# Editing a minibinder against a DUF2312 protein

The target is a DUF2312 domain-containing protein from Gammaproteobacteria.

Target sequence: MTENERLAERFEELDARISGLEAQLTESTELSIDQTLPEASAIARDLLRAYAEHGGKDMPDTDDLLETQKAFVKGDPSLNAVRDNVRELVYYRNCIDMDRRDALPKAAERMAVRTARHIYLYLRTRAAQEGRLD

Starting binder sequence: MTEEEGFQADQRIMRYLKEAEIPVDEDLEDEIYEMFKALLPEATEAELRDAALFAFHTYAFHVRQKALEQ

Modelled complex:
Amino acid sequence: MTENERLAERFEELDARISGLEAQLTESTELSIDQTLPEASAIARDLLRAYAEHGGKDMPDTDDLLETQKAFVKGDPSLNAVRDNVRELVYYRNCIDMDRRDALPKAAERMAVRTARHIYLYLRTRAAQEGRLD
Amino acid sequence: MTEEEGFQADQRIMRYLKEAEIPVDEDLEDEIYEMFKALLPEATEAELRDAALFAFHTYAFHVRQKALEQ
Repeated sequence: MTENERLAERFEELDARISGLEAQLTESTELSIDQTLPEASAIARDLLRAYAEHGGKDMPDTDDLLETQKAFVKGDPSLNAVRDNVRELVYYRNCIDMDRRDALPKAAERMAVRTARHIYLYLRTRAAQEGRLD
Repeated sequence: MTEEEGFQADQRIMRYLKEAEIPVDEDLEDEIYEMFKALLPEATEAELRDAALFAFHTYAFHVRQKALEQ
């Protein structure tokens, strides 16, 4: 299996994880940010790592989304568009950790999942344009 | 509206809002809704409202963060 086929397969796996969250939101009106944010954040971290490592970037050994994002954008300002989406997820985490749920947007549980979907679409589109999936 | 179509429209709208430095006010979400409707005339009302809500909050977050950076 080529490196490009590995990245494409990884994107398919992450797409499935996002779809799983989206399906849960459709099937249940009782999901909260506490249930969606951890997985949405893990998906975002894994997307950034997969894209960066395939591109030859040495990524730090961390599970933290913010540290992953900092390494991800280093030396490449064209990736700043995804930075805002990632910082938004980190902001939601900080609101919860600081007991400031009043600062979360309405429907934050849906916002988190849609943010992960947008990060996926952005990175997959970039990878396709760069010839990294064929 | 497909996910890809919605995402592409969101990216165009976000780029415009950021480049024009559109102020965040109580009318902005409705203005974003009209932008989505213009780009995606076949999308349902629910799809357009969900997209506008999401884009509004993303942009508002961007404006707040930029102001803090000075």

All the structures and binding outcomes here are computed predictions, not measurements.

1. Does F7T send predicted binding up, down or nowhere? Down, and by a long way. In the starting design, our baseline, Phe7 sits in the binder's first helix and rests against the target's His118, Leu121 and Tyr122. With threonine there, the complex can no longer be modelled with confidence. A short, partly polar side chain probably cannot cover the surface that the ring does.

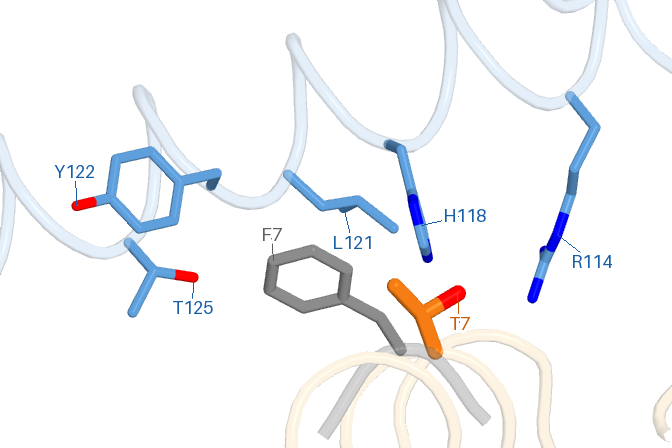
F7T beside the target's His118, Leu121 and Tyr122, with the old side chain in gray, the new one in orange and target residues in blue. Here and below, any dashes link polar atoms that lie close in one sampled model; the text counts only contacts that most of the models share.

2. Would Q8L make the binder better? Probably not; predicted binding looks unchanged. The binder's Gln8 only grazes the target's Thr125, and leucine finds no lasting partner at all. Although it is next door to Phe7, this position seems to lie at the rim of the interface, with little to gain or lose.

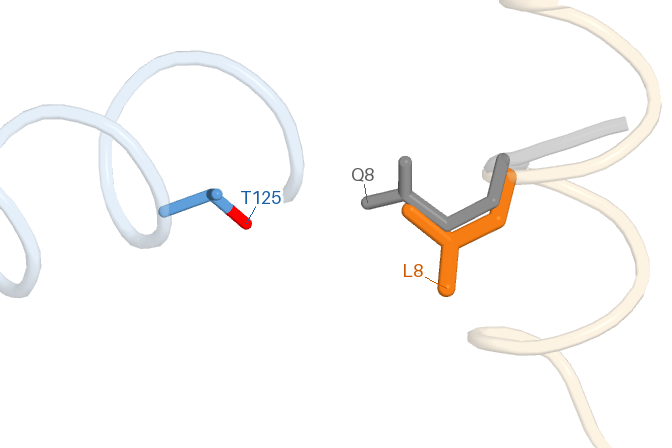
Q8L and the target's Thr125.

3. Would F7Q help or hurt the modelled interaction? Hurt, and badly. Glutamine is longer than threonine, but it too leaves the binder without a reliable placement on the target. Reach alone is evidently not enough, and a flexible, polar amide is likely a poor substitute for a flat ring against the target's His118, Leu121 and Tyr122.

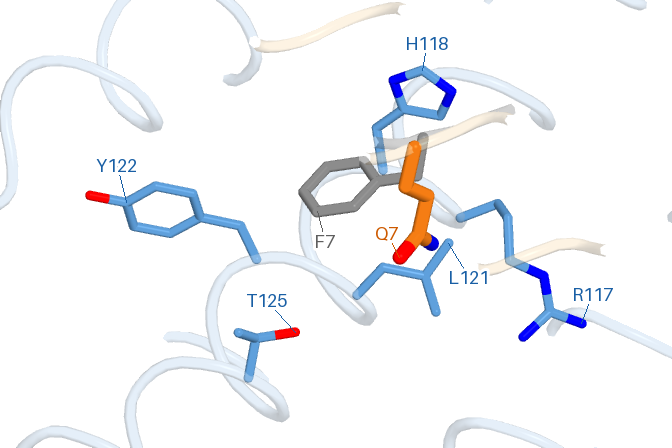
F7Q, with the variant laid onto the earlier design's pose, near the target's His118, Leu121 and Tyr122.

4. What's the likely effect of Q8W? Likely no real change in predicted binding. Tryptophan is big enough to lie against the target's Thr125, which the binder's glutamine only brushes. The extra contact brings no clear benefit, perhaps because it buries too little surface to matter, so the baseline keeps Gln8.

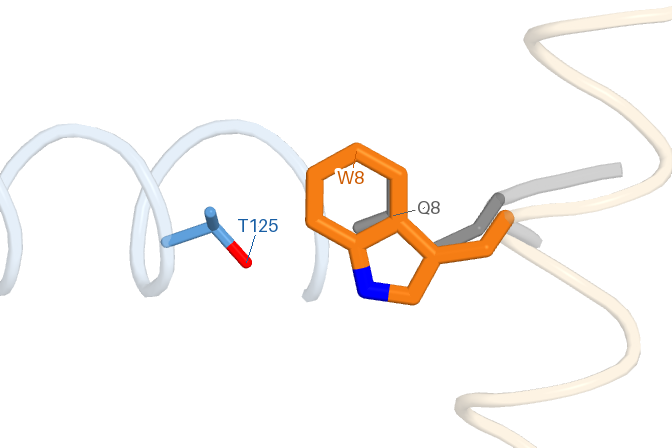
Q8W and the target's Thr125.

5. Does predicted binding survive F61M intact? Yes, essentially intact. Phe61, in the binder's third helix, lies across the target's Arg87, Glu88 and Tyr91, while methionine holds on to Tyr91 alone. That suggests a sizeable nonpolar group next to the tyrosine supplies most of what this position offers. With nothing gained, Phe61 stays.

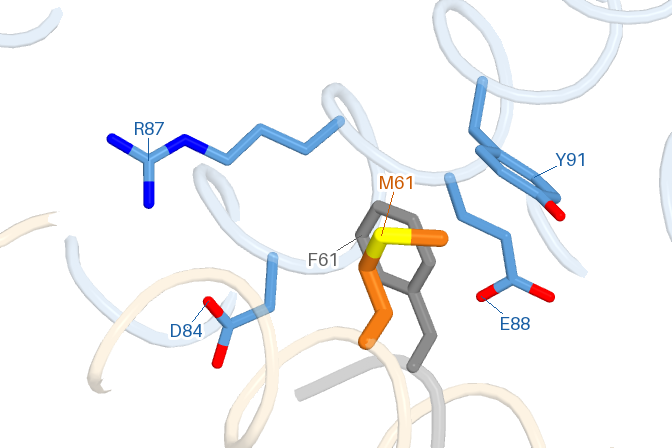
F61M among the target's Arg87, Glu88 and Tyr91.

6. Up, down or flat: where does E3D take predicted binding? Up. Near the start of the binder's first helix, Glu3 leans on the target's Arg117 and forms a salt bridge with it, but also sits near the like-charged Glu22 of the target. The shorter aspartate loses the close fit against Arg117, while both the bridge and the unfavorable neighbor remain. The contacts therefore don't explain the gain. E3D joins the baseline.

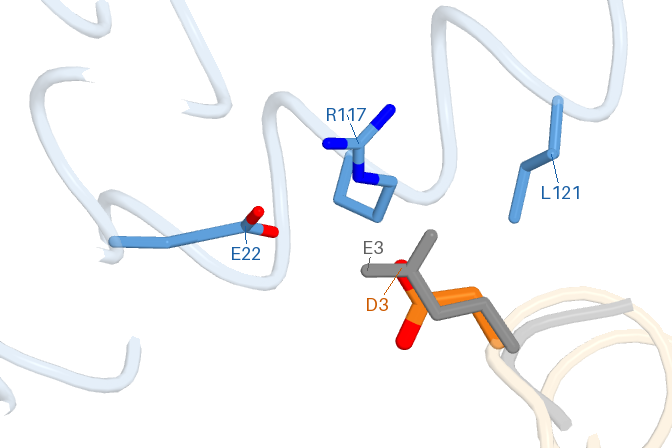
E3D with the target's Glu22, Arg117 and Leu121.

7. Would E4D and A51F together make the binder better? Probably not; the prediction is far worse. The binder's Glu4 lightly touches the target's Leu121 and Thr125, and Ala51, in the third helix, just reaches the target's Arg114. The double variant has no trustworthy bound structure. A bulky ring in place of alanine could crowd the interface, but the trial cannot assign the loss to either edit.

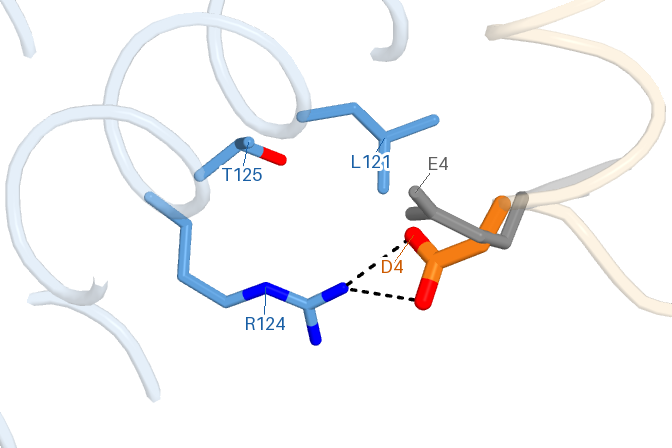
E4D near the target's Leu121, Arg124 and Thr125.

8. Is H57N predicted to help or hurt? Help. His57, in the binder's third helix, nestles against Pro105 in a target loop and Met111 in the helix that follows. Asparagine keeps those contacts and adds a hydrogen bond to the backbone of the target's Lys106. Loops often leave backbone groups free, and a small amide is well suited to pairing with them. That plausibly outweighs the loss of a hydrogen bond between the binder's Thr58 and the target's Glu88. H57N is carried forward.

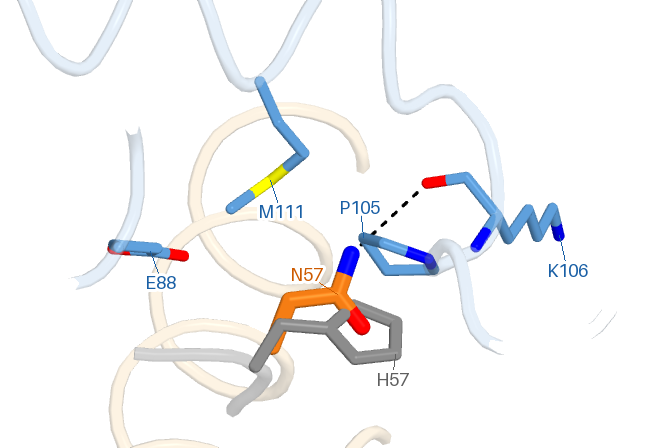
H57N with the target's Pro105, Lys106 and Met111.

9. What should we expect from H62Y? A loss in predicted binding. His62, further along the binder's third helix, makes a hydrogen bond to the target's Asp84, whereas tyrosine hardly meets that residue. Tyrosine can donate a hydrogen bond too, but its hydroxyl sits farther from the backbone and presumably misses the carboxylate. His62 stays.

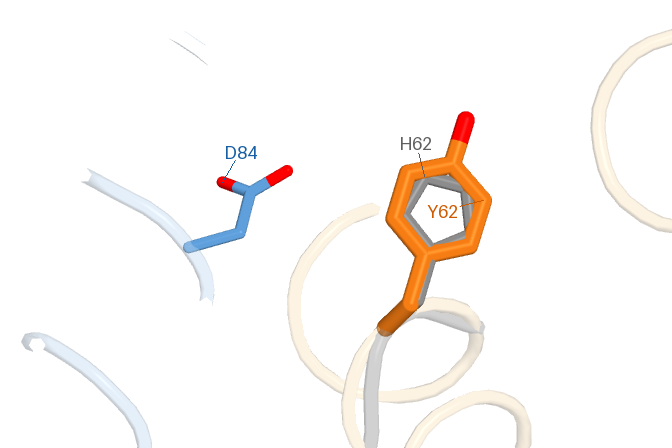
H62Y and the target's Asp84.

10. Does modelled binding hold up under T58S? Yes, and it improves. In the current baseline, the binder's Thr58 only skims the target's Glu88 and Met111. Serine restores the hydrogen bond to Glu88 that this position lost in trial 8, perhaps because the hydroxyl turns more freely without a methyl beside it. The binder's Phe54 also trades its contacts with the target's Thr115 and His118 for one with Arg110. T58S enters the baseline.

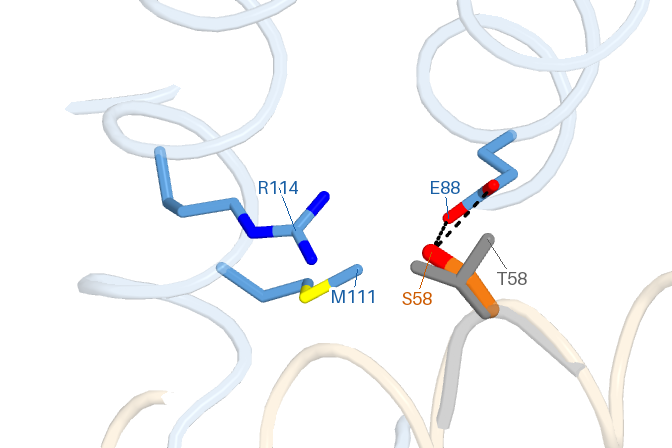
T58S among the target's Glu88, Met111 and Arg114.

11. Does D10H move predicted binding up or down, or leave it flat? Sharply down. Asp10, in the binder's first helix, now forms a salt bridge with the target's Arg114 and rests against His118. Histidine keeps the His118 contact but has no negative charge to offer the arginine, which is the likely problem. The effects spread to the binder's third helix: Asp50 loses its salt bridge to the target's Arg110, and Phe54 returns to its earlier partners. A new backbone hydrogen bond between Asp50 and Arg114 does not make up for it.

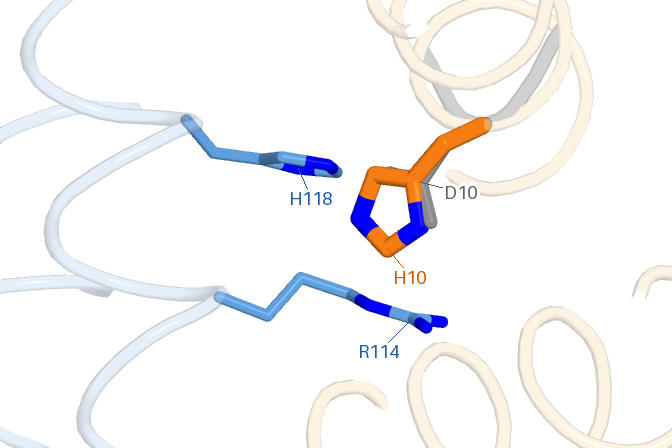
D10H beside the target's Arg114 and His118.

12. Would the pair D3H and D50E make a better binder? Probably, yes; predicted binding improves. At binder position 3, histidine gives up the salt bridge to the target's Arg117 but lies against that residue and hydrogen bonds to it, and the like-charge pairing with the target's Glu22 disappears. At position 50, the longer glutamate keeps the salt bridge to the target's Arg110. The binder's Ser58 also picks up a hydrogen bond to the target's Arg114. Relief of repulsion is a reasonable guess at the cause, but neither edit is tested alone. Both go into the baseline.

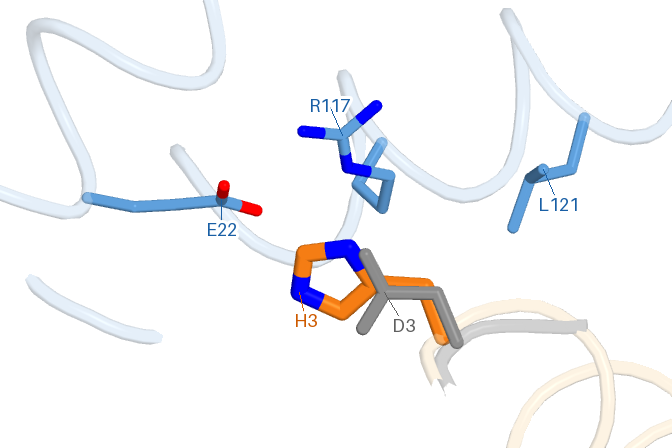
D3H with the target's Glu22, Arg117 and Leu121.

13. Would combining F7I and R64Y help or hurt the predicted interaction? Hurt, severely. The edits replace the binder's ring against the target's His118, Leu121 and Tyr122, along with a third-helix arginine that just grazes the target's Tyr91. No dependable model of the complex emerges. The earlier trials at position 7 make F7I a suspect, but with R64Y present we cannot tell whether isoleucine alone would be tolerated.

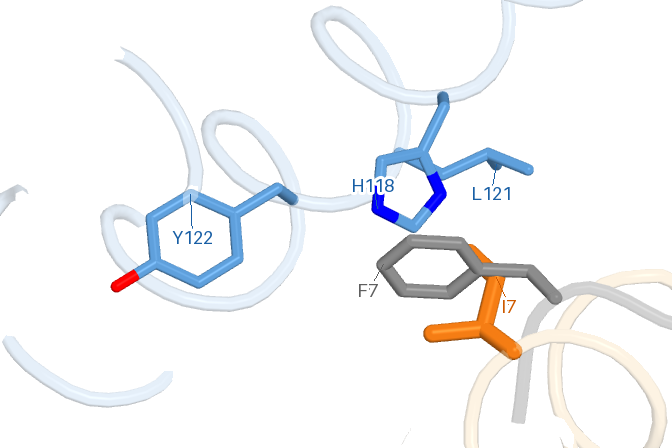
F7I beside the target's His118, Leu121 and Tyr122.

14. What is D10N likely to do? It is predicted to cause a large loss in binding. Asparagine has nearly the shape of aspartate and still touches the target's His118, but the salt bridge to Arg114 is gone. So are the hydrogen bonds from the binder's His3 to the target's Arg117 and from Ser58 to Arg114, and the binder's Phe54 again leaves Arg110 for Thr115 and His118. Since so close a mimic suffers as histidine does, the negative charge is probably what counts.

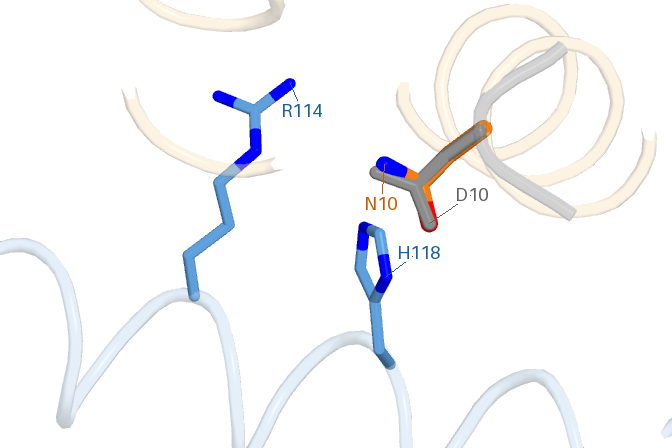
D10N beside the target's Arg114 and His118.

15. Does predicted binding come through R64I intact? No, it weakens drastically. The binder's Arg64 makes only glancing contact with the target's Tyr91, yet with isoleucine the bound arrangement becomes uncertain. So faint a contact doesn't explain so large a drop. The result also warns against blaming trial 13 on F7I alone, since that variant lacks Arg64 too.

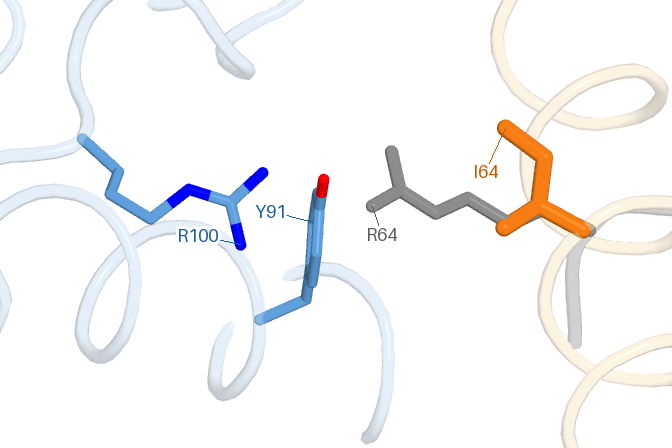
R64I, with the variant laid onto the earlier design's pose, near the target's Tyr91 and Arg100.

16. Up, down or flat for predicted binding with F54S? Far down. Phe54, in the binder's third helix, spreads over the target's Arg110, Met111 and Arg114. Serine touches only Arg114, and although it hydrogen bonds there, that arginine loses its salt bridge with the binder's Asp10 and its hydrogen bond with Ser58. The ring probably does double duty, covering the methionine and the nonpolar stems of the arginines while holding Arg114 where its polar partners can reach it.

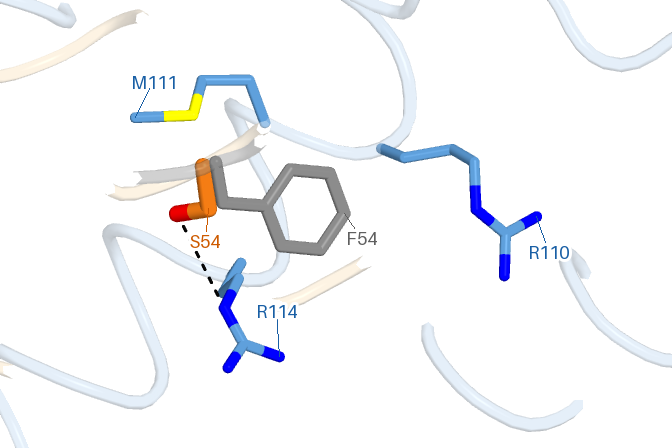
F54S among the target's Arg110, Met111 and Arg114.

17. Would F7H improve the binder? Probably not; predicted binding looks much worse. Histidine meets the same target residues as phenylalanine, His118, Leu121 and Tyr122, so the list of contacts does not reveal the cause. Its ring is smaller and more polar, and may cost more to pull out of water. Read alongside threonine and glutamine, it suggests that this patch needs a large hydrophobic surface, which being aromatic does not guarantee.

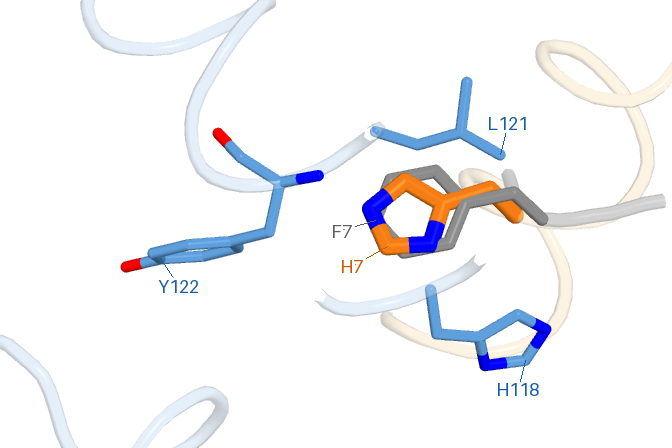
F7H beside the target's His118, Leu121 and Tyr122.

18. Are K18Q and E50M together expected to help or hurt? Hurt. Lys18, in the binder's first helix, forms a salt bridge with the target's Asp84, and glutamine makes no consistent contact in its place. At binder position 50, methionine still lies against the target's Arg110 but cannot pair with its charge as glutamate does. The lost salt bridges are the probable cause, though their shares cannot be separated.

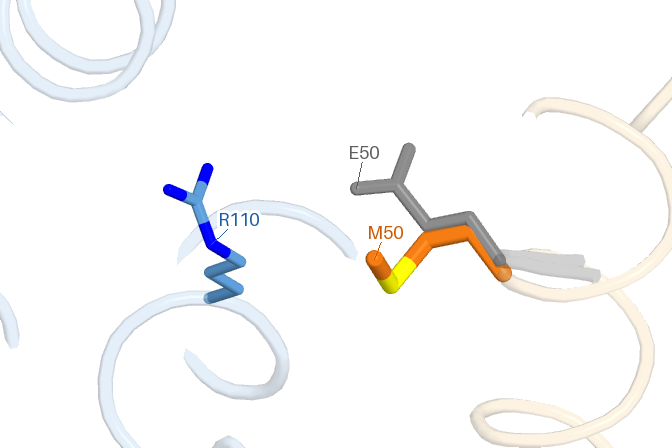
E50M and the target's Arg110.

19. What's the likely effect of S58E? Binding is predicted to weaken. The binder's Ser58 hydrogen bonds to both Glu88 and Arg114 of the target, while glutamate reaches to the target's Asn85 instead. Nearby, the binder's Asn57 loses its bond to the Lys106 backbone, and Arg114 switches its salt bridge from the binder's Asp10 to Glu50. A long, acidic side chain near Glu88 seems to unsettle a polar network that the small hydroxyl fits. Ser58 stays.

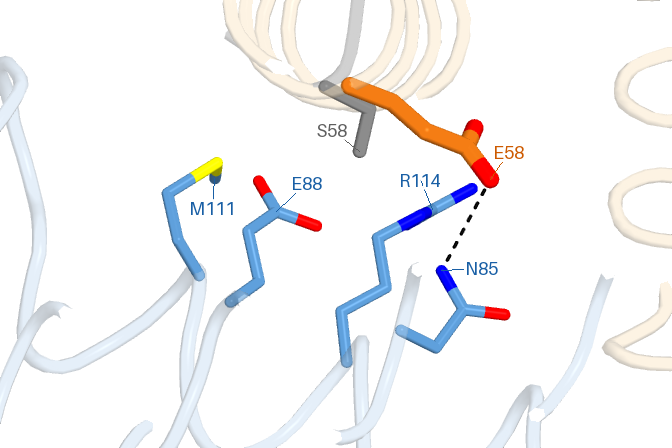
S58E among the target's Asn85, Glu88, Met111 and Arg114.

The best design overall is the baseline set in trial 12, which differs from the start by E3H, D50E, H57N and T58S. It is predicted to bind far better than the starting design, and its interface is modelled with confidence.

Final binder sequence: MTHEEGFQADQRIMRYLKEAEIPVDEDLEDEIYEMFKALLPEATEAELREAALFAFNSYAFHVRQKALEQ

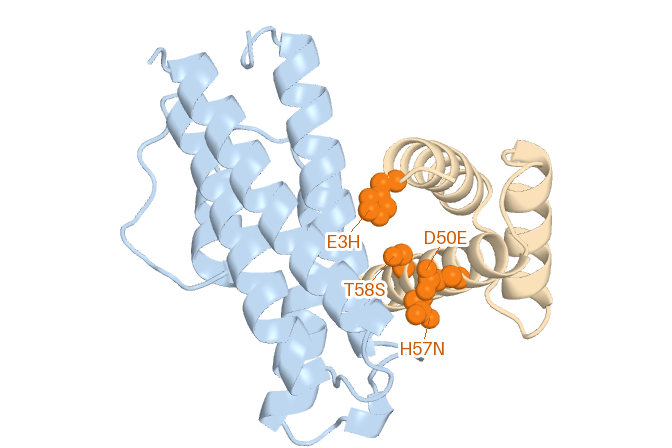
The whole final complex, with the target in pale blue, the binder in pale orange and the side chains that differ from the start as orange spheres.

So what does this target want from a binder? The predictions favor large hydrophobic rings at binder positions 7 and 54, with Phe7 against the target's His118, Leu121 and Tyr122, and Phe54 across Arg110, Met111 and Arg114. Position 61, beside the target's Tyr91, is more forgiving and accepts phenylalanine or methionine.

Around these anchors, they favor matched charges, above all the binder's Asp10 for the target's Arg114. The binder's Glu50 for Arg110 and Lys18 for Asp84 also look worth keeping, though the evidence comes from paired edits. The same caveat applies to His3, which engages the target's Arg117 without placing an acid near Glu22. Small polar side chains suit binder positions 57 and 58: asparagine for the target's Lys106 backbone, and serine between its Glu88 and Arg114.

The predictions argue against smaller, polar residues at binder positions 7 and 54, a neutral residue at 10, glutamate at 58 and tyrosine in place of His62. Extra hydrophobic bulk at position 8 earns nothing, and Arg64 is best left alone, however little of the target it appears to touch.